Biochemist: The target is an antibiotic biosynthesis monooxygenase from Bacteroidales, possibly just one domain of it. The site puts a strand beside helices and mixes greasy side chains with charged ones. How does a nanobody cover the greasy parts while satisfying the polar groups around them?

The target sequence is: MVRLNVSLITETEENAKKLEEVATELVAFSLRDKGCIDYDLYRSKTNNDRFLIIETWNSEEDLKAHSESDHFKRLVPEMEKLSKMTLEKFNF

The starting nanobody is: QVQLVESGGGLVQAGGSLRLSCTASGYTSHIQKMAWYRQAPGKERELVAAIRFFFYKKYADSVKGRFTISRDNTKNTVSLQMDSLKPEDTAVYYCNAGISENPFSPDEEFWGQGTQVTVSS

Co-folded model of the target and the binder:
Amino acid sequence: MVRLNVSLITETEENAKKLEEVATELVAFSLRDKGCIDYDLYRSKTNNDRFLIIETWNSEEDLKAHSESDHFKRLVPEMEKLSKMTLEKFNF
Amino acid sequence: QVQLVESGGGLVQAGGSLRLSCTASGYTSHIQKMAWYRQAPGKERELVAAIRFFFYKKYADSVKGRFTISRDNTKNTVSLQMDSLKPEDTAVYYCNAGISENPFSPDEEFWGQGTQVTVSS
Repeated sequence: MVRLNVSLITETEENAKKLEEVATELVAFSLRDKGCIDYDLYRSKTNNDRFLIIETWNSEEDLKAHSESDHFKRLVPEMEKLSKMTLEKFNF
Repeated sequence: QVQLVESGGGLVQAGGSLRLSCTASGYTSHIQKMAWYRQAPGKERELVAAIRFFFYKKYADSVKGRFTISRDNTKNTVSLQMDSLKPEDTAVYYCNAGISENPFSPDEEFWGQGTQVTVSS
């Protein structure tokens, strides 16, 4: 299985609100992708600029297919414009 | 600590093709970017191609349409497919990985040993 932790930091509350909208749509579509075990968005209660997306995938192949989906290609670039992103990825 | 192991270099006739591969091992969980750079004798090292977050691709103008960077879905491996090779593509090609612990940290860069590509006319 694959765990992906995506940290996102926004510079403005306007960007944070837009990021929340875009990422919420991404969650809804991603939960239907083959091999998606879990996928959700979190906003920090102690740092309003900080978001986390936690993803669990059955396989690397399923994660790759997700990254090639129409919703990924449409939504993730918008999230990149709205925030600074870093990824943490584990195989288990 | 991330170790990058390159393969696939060699001698090829102009117009031919080569495929470079680079596999990352060690502390790979926070790799944000993998890239290929090259350095010809007497020239500065230059970016050839990069892939960020396994989907954002960037290419040097001199290689657009001829080279393709891709990520292997089963490993921390990035490949560079080099088609329509020209003598000016002759260089040592280096794998590069950028690692960041969080969005506040600048990327720390790691380098492979380099692999020679020679394109004969």

Structural biologist: All the structures and binding changes here are computed predictions, with nothing measured. Numbering is sequential along each chain, without an antibody scheme. At the start, the binder's CDR1 lies along the target strand around L87 to F90, CDR2 presents aromatic rings to L87 and the helices, and CDR3 reaches S7, I9 and K84. Each design is compared with the template, meaning the best one so far.

Biochemist: If S29P in CDR1 were adopted, would it be worth keeping?

Structural biologist: No, predicted binding declines. The binder's S29 makes a backbone-to-backbone hydrogen bond with the target's K89 and rests against F90. With proline, the complex cannot be placed reliably. Proline lacks an amide hydrogen and restricts the backbone, which may suit this pairing poorly.

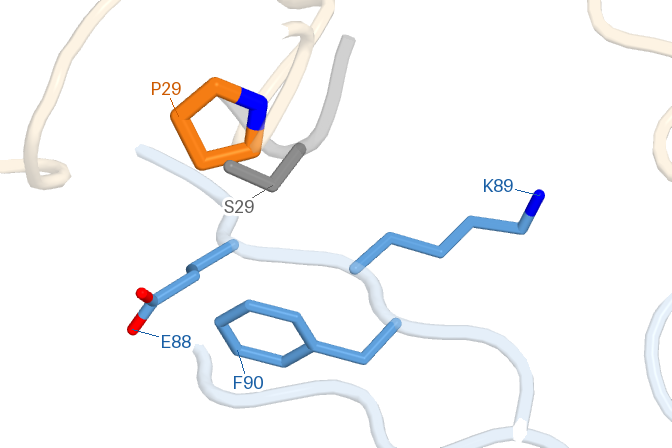
S29P overlaid on the earlier pose near E88, K89 and F90, with the old side chain gray, the new one orange and target residues blue. The close-ups each come from a single predicted structure, whose polar contacts are dashed; some don't hold up in repeat predictions, and the text doesn't count them.

Biochemist: Is the H30G variant, next door, a weaker or stronger partner?

Structural biologist: Weaker, the model suggests. The histidine lies against the target's E88, and the glycine design has no dependable pose. Losing that side chain probably costs contact, and may loosen the loop.

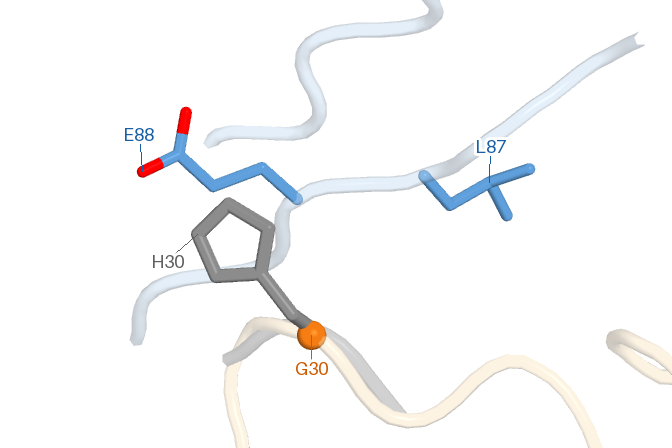
H30G overlaid on the earlier pose, beside the target's L87 and E88.

Biochemist: With S29P, F53P and S100A together, does the binder hold on any differently?

Structural biologist: Yes, it is predicted to lose hold. Besides altering position 29, this removes a CDR2 ring that meets the target's E80, M85 and L87, and a CDR3 hydroxyl from a residue grazing T86. The new arrangement is uncertain. S29P is unfavorable alone, so I cannot judge the other two.

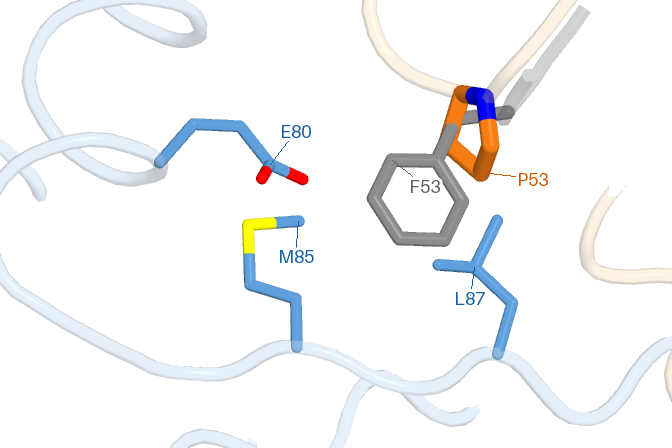
F53P overlaid on the earlier pose, near the target's E80, M85 and L87.

Biochemist: Where does F54W, in CDR2, land relative to the template?

Structural biologist: On par, by prediction. The phenylalanine sits against the target's L63, S67 and L87. Tryptophan offers a larger ring and a hydrogen-bond donor, but its placement is too doubtful to say whether either is used. The template stays.

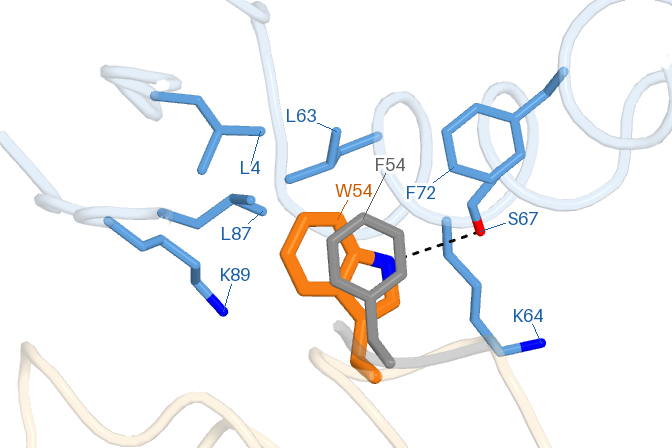
F54W amid target residues including L63, S67, F72 and L87.

Biochemist: Would Y56S, in the same loop, be worth adopting?

Structural biologist: Not especially; computed binding hardly changes. Tyrosine leans on the target's P77 and E80, whereas serine hydrogen-bonds to E80. The binder's R52 and N73 gain hydrogen bonds and its T74 meets the target's E60, but its F53 leaves E80 and M85. Gains and losses may cancel, and we keep the template.

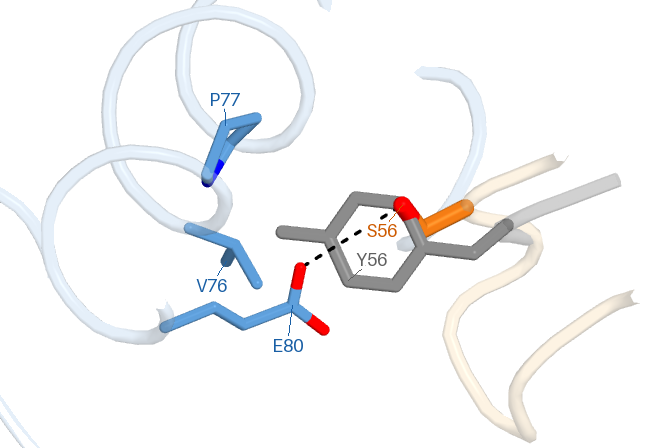
Y56S beside the target's V76, P77 and E80.

Biochemist: Does S29D make a weaker or stronger partner?

Structural biologist: Weaker, it appears from the model. No trustworthy pose emerges to show whether serine's contacts with the target's K89 and F90 survive. A carboxylate near the target's E88 could be unwelcome, and with proline also faring poorly, this position may prefer something small, neutral and unconstrained.

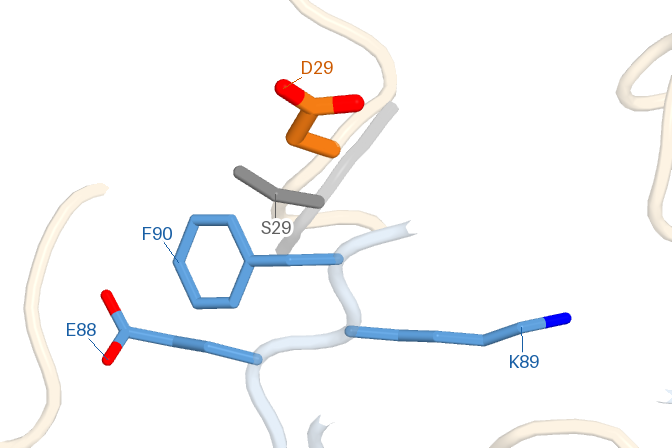
S29D near the target's E88, K89 and F90.

Biochemist: If we swap in R52K in CDR2, does the hold change?

Structural biologist: Yes, it is predicted to hold better, and this becomes the template. Arginine forms a salt bridge with the target's E80, yet lysine has no persistent contact, so the contacts do not explain the gain. A salt bridge is not automatically an asset, since both charges must give up some water to form it.

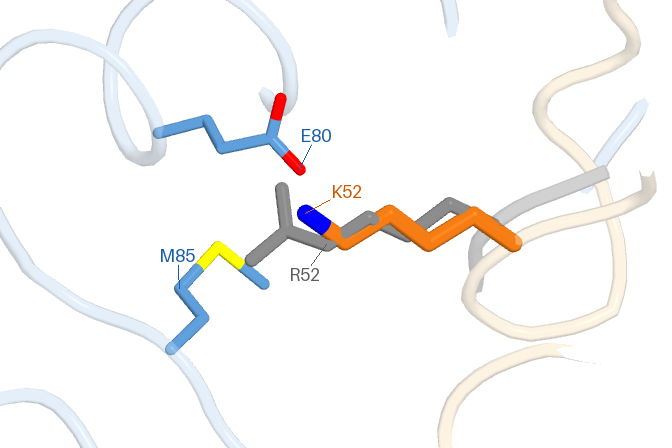
R52K with the target's E80 and M85.

Biochemist: Where does a design combining F54W, F55W and Y56S land?

Structural biologist: Far above the template in predicted binding, and all three are carried forward. Position 54 keeps the target's L63 and L87, gives up L4, and now hydrogen-bonds to S67. Position 55 keeps F72 and V76 while trading S67 for L87. Serine 56 only brushes E80, where tyrosine lay against it. Elsewhere, the binder's T74 and F104 pick up the target's E60 and R50, while its K75 leaves N91.

Broad indole rings plausibly suit this hydrophobic patch with its polar rim. F54W and Y56S are each neutral in the earlier template, but F55W is never tested alone, so the credit belongs to the combination.

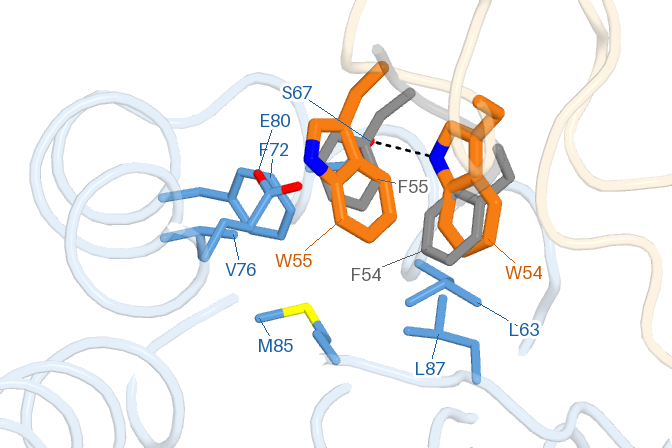
F54W and F55W among target residues including L63, S67, F72, V76 and L87.

Biochemist: Would K52G be worth keeping?

Structural biologist: No, modelled binding falls sharply. Lysine only skims the target's E80 and M85, and glycine makes no lasting contact, but the whole pose shifts. The binder's F53 moves from M85 to L4 and K89, and its W54 loses the S67 hydrogen bond and takes over F72 from W55. I infer that a side chain at 52 helps position the aromatic loop, with lysine doing it better than arginine.

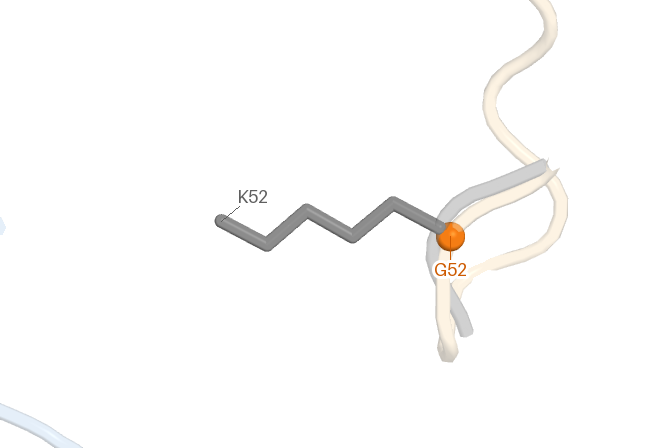
K52G with the old binder overlaid on the new pose, and no target residue close enough to draw.

Biochemist: Is Q32F, in CDR1, a weaker or stronger partner?

Structural biologist: Much weaker, in the prediction. Glutamine rests on the target's T86 and hydrogen-bonds to the backbone of L87. The phenylalanine design has no clear pose. Its ring cannot make that bond, so it may leave a polar backbone group unsatisfied.

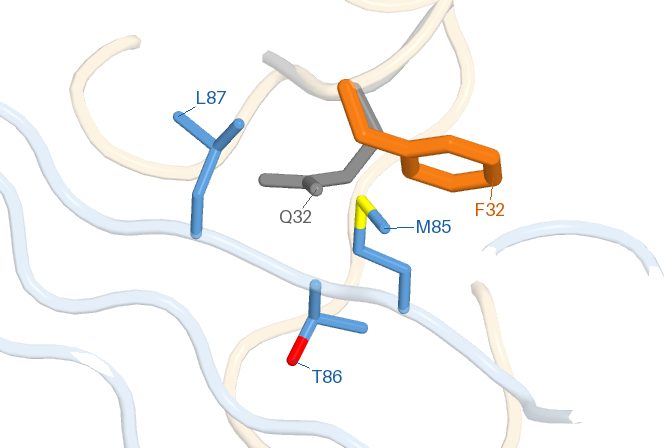
Q32F beside the target's M85, T86 and L87.

Biochemist: Does S56V change how the binder holds on?

Structural biologist: Yes, it is expected to lose much of its hold. Both residues make only glancing contact with the target's E80, so the contacts leave this unexplained. Serine and tyrosine both carry a hydroxyl and lack valine's branching next to the backbone; either difference might matter.

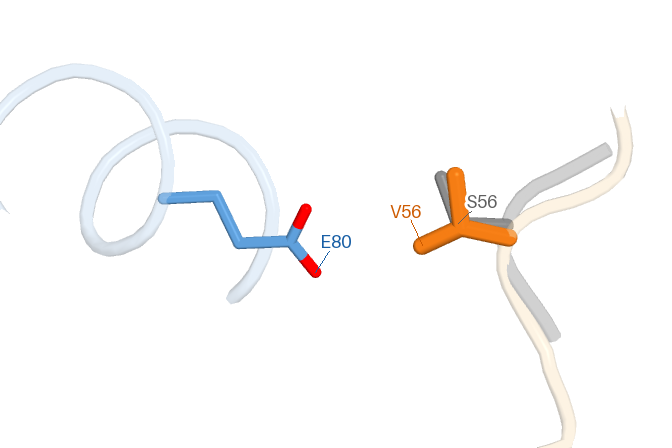
S56V next to the target's E80.

Biochemist: Where does W55G land against the template?

Structural biologist: Below it, as computed. Tryptophan covers the target's F72, V76 and L87, while glycine keeps no regular contact. Its neighbors rearrange too: W54 swaps L63 and the S67 hydrogen bond for V6 and F72, and F53 swaps M85 for K89. The ring at 55 seems both to cover hydrophobic surface and to keep the adjacent rings in place.

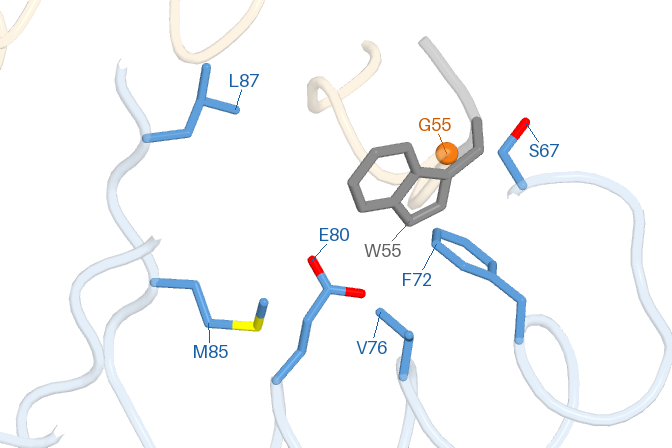
W55G facing target residues including F72, V76 and L87.

Biochemist: Would W55D, S100P and F104P be worth adopting together?

Structural biologist: No, predicted binding drops steeply, and the pose becomes unreliable. A charge replaces the ring over the target's F72, V76 and L87. In CDR3, prolines replace a serine near T86 and a ring against I9 and R50. Any of these could hurt, and their effects cannot be separated.

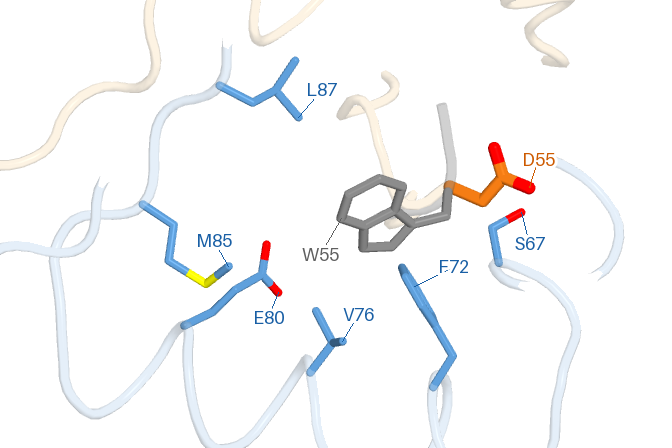
W55D near target residues including F72, V76, E80 and L87.

Biochemist: Is S105W, in CDR3, a weaker or stronger partner?

Structural biologist: Weaker, the model indicates. Serine takes part in a backbone hydrogen bond with the target's K84, whereas tryptophan hardly reaches that residue. The bulk probably disturbs the loop without finding any surface to cover.

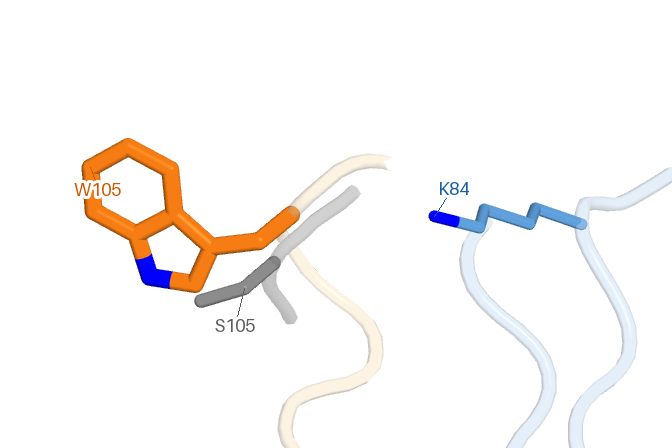
S105W beside the target's K84.

Biochemist: With F53L, P103A and F104A, does the binder hold differently?

Structural biologist: Yes, its computed hold is far poorer. Leucine 53 keeps the target's L87 but loses M85. Alanine 104 loses R50 and only grazes I9, and the binder's W55 leaves L87. Alanine 103 actually adds contacts, including I9 and a backbone hydrogen bond with T86, while keeping S7 and K84. Losing two aromatic rings may outweigh that, though no single replacement is isolated.

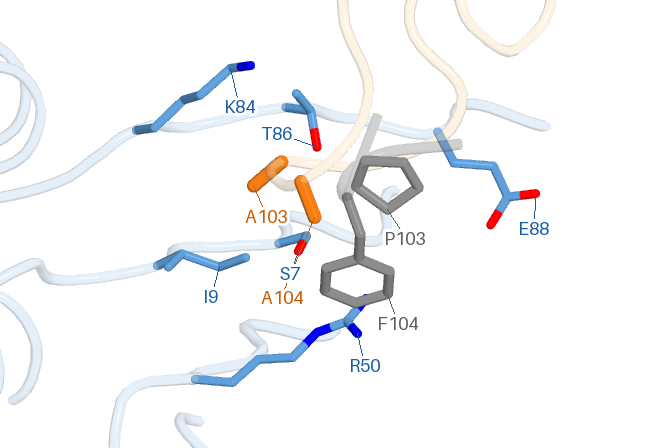
P103A and F104A with target residues including S7, I9, R50, K84 and T86.

Biochemist: Where does H30R land relative to the template?

Structural biologist: Above it, by prediction, so it becomes the new template. Arginine keeps histidine's contact with the target's E88 and adds a salt bridge. The binder's S100 also settles onto T86, while its P103 leaves T86 and its T74 leaves E60. Taken with the glycine result, this suggests that position 30 benefits from reaching E88, especially with a positive charge.

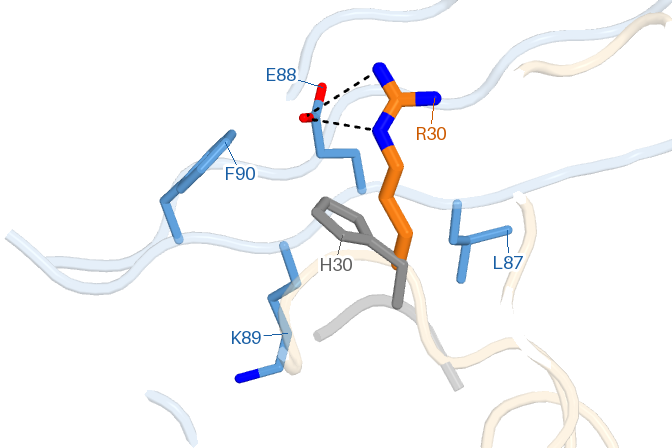
H30R alongside the target's L87, E88, K89 and F90.

Biochemist: Would Q32R, P103R and P106S be worth keeping?

Structural biologist: No, predicted binding declines a great deal, with no convincing pose. In the template, Q32 contacts the target's T86 and L87 and bonds to the L87 backbone, P103 meets S7 and makes a backbone hydrogen bond with K84, and P106 skims K84. Long cations might crowd the strand or repel K84, and losing prolines might loosen CDR3, but I cannot apportion the loss.

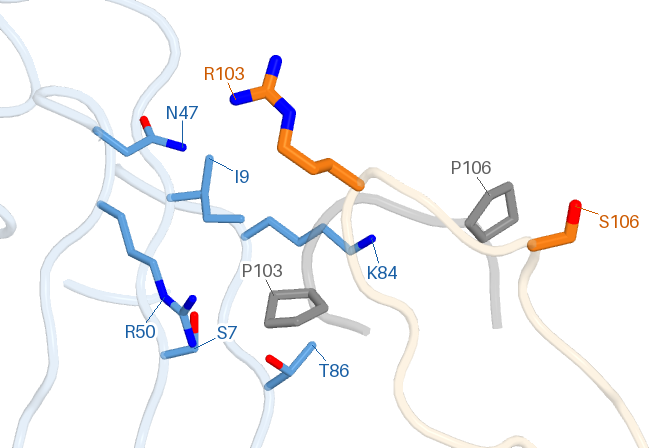
P103R and P106S overlaid on the earlier pose, near target residues including S7, I9, K84 and T86.

Biochemist: Is S29Y a weaker or stronger partner?

Structural biologist: Much weaker, according to the model. Tyrosine retains the backbone hydrogen bond with the target's K89 and the F90 contact, and even adds E88, while the binder's S100 loses T86. That hardly explains so large a drop. Still, proline, aspartate and tyrosine all fall short, consistent with a position suited to a small, neutral serine.

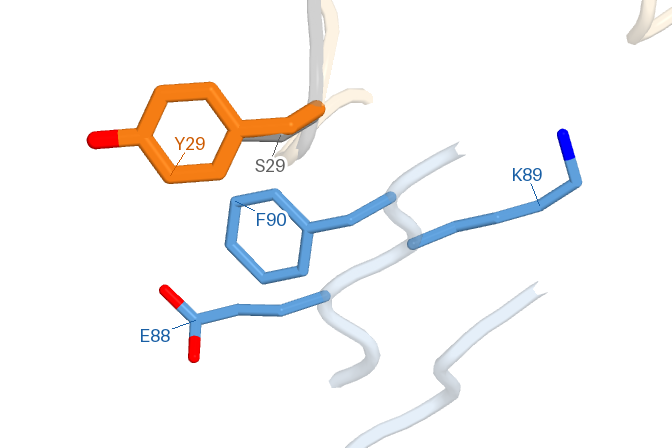
S29Y against the target's E88, K89 and F90.

Biochemist: Which design is best overall?

Structural biologist: The one carrying H30R, R52K, F54W, F55W and Y56S. It is predicted to bind far better than the start, and its interface is modelled with confidence.

Its sequence is: QVQLVESGGGLVQAGGSLRLSCTASGYTSRIQKMAWYRQAPGKERELVAAIKFWWSKKYADSVKGRFTISRDNTKNTVSLQMDSLKPEDTAVYYCNAGISENPFSPDEEFWGQGTQVTVSS

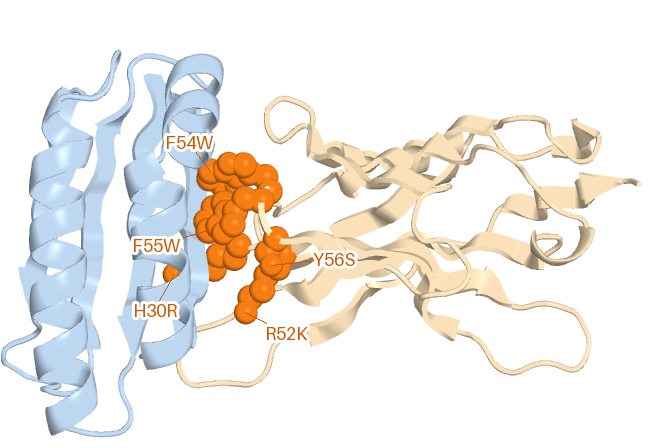
The whole final complex, with the target pale blue, the binder pale orange and side chains that differ from the start as orange spheres.

Biochemist: So what does this target want from a binder?

Structural biologist: The predictions favor an aromatic CDR2 flanked by polar contacts along the strand. The binder's F53, W54 and W55 surround the target's L87 and extend to M85, L63, F72 and V76. In the final model, W54 also hydrogen-bonds to S67 and W55 to E80. Beside them, lysine at 52 and serine at 56 are favored despite little direct contact.

In CDR1, the predictions favor serine at 29 pairing with the target's K89, arginine at 30 for E88, and glutamine at 32 for the L87 backbone. In CDR3, P103 and S105 make backbone hydrogen bonds with K84, and F104 covers I9, N47 and R50, though 103 and 104 are only varied in combinations.

They disfavor glycine at 30, 52 or 55, proline or aspartate at 29, valine at 56, and bulky rings at 29, 32 or 105. Large aromatics appear to pay off over the hydrophobic patch, while the strand seems to ask for well-placed polar partners.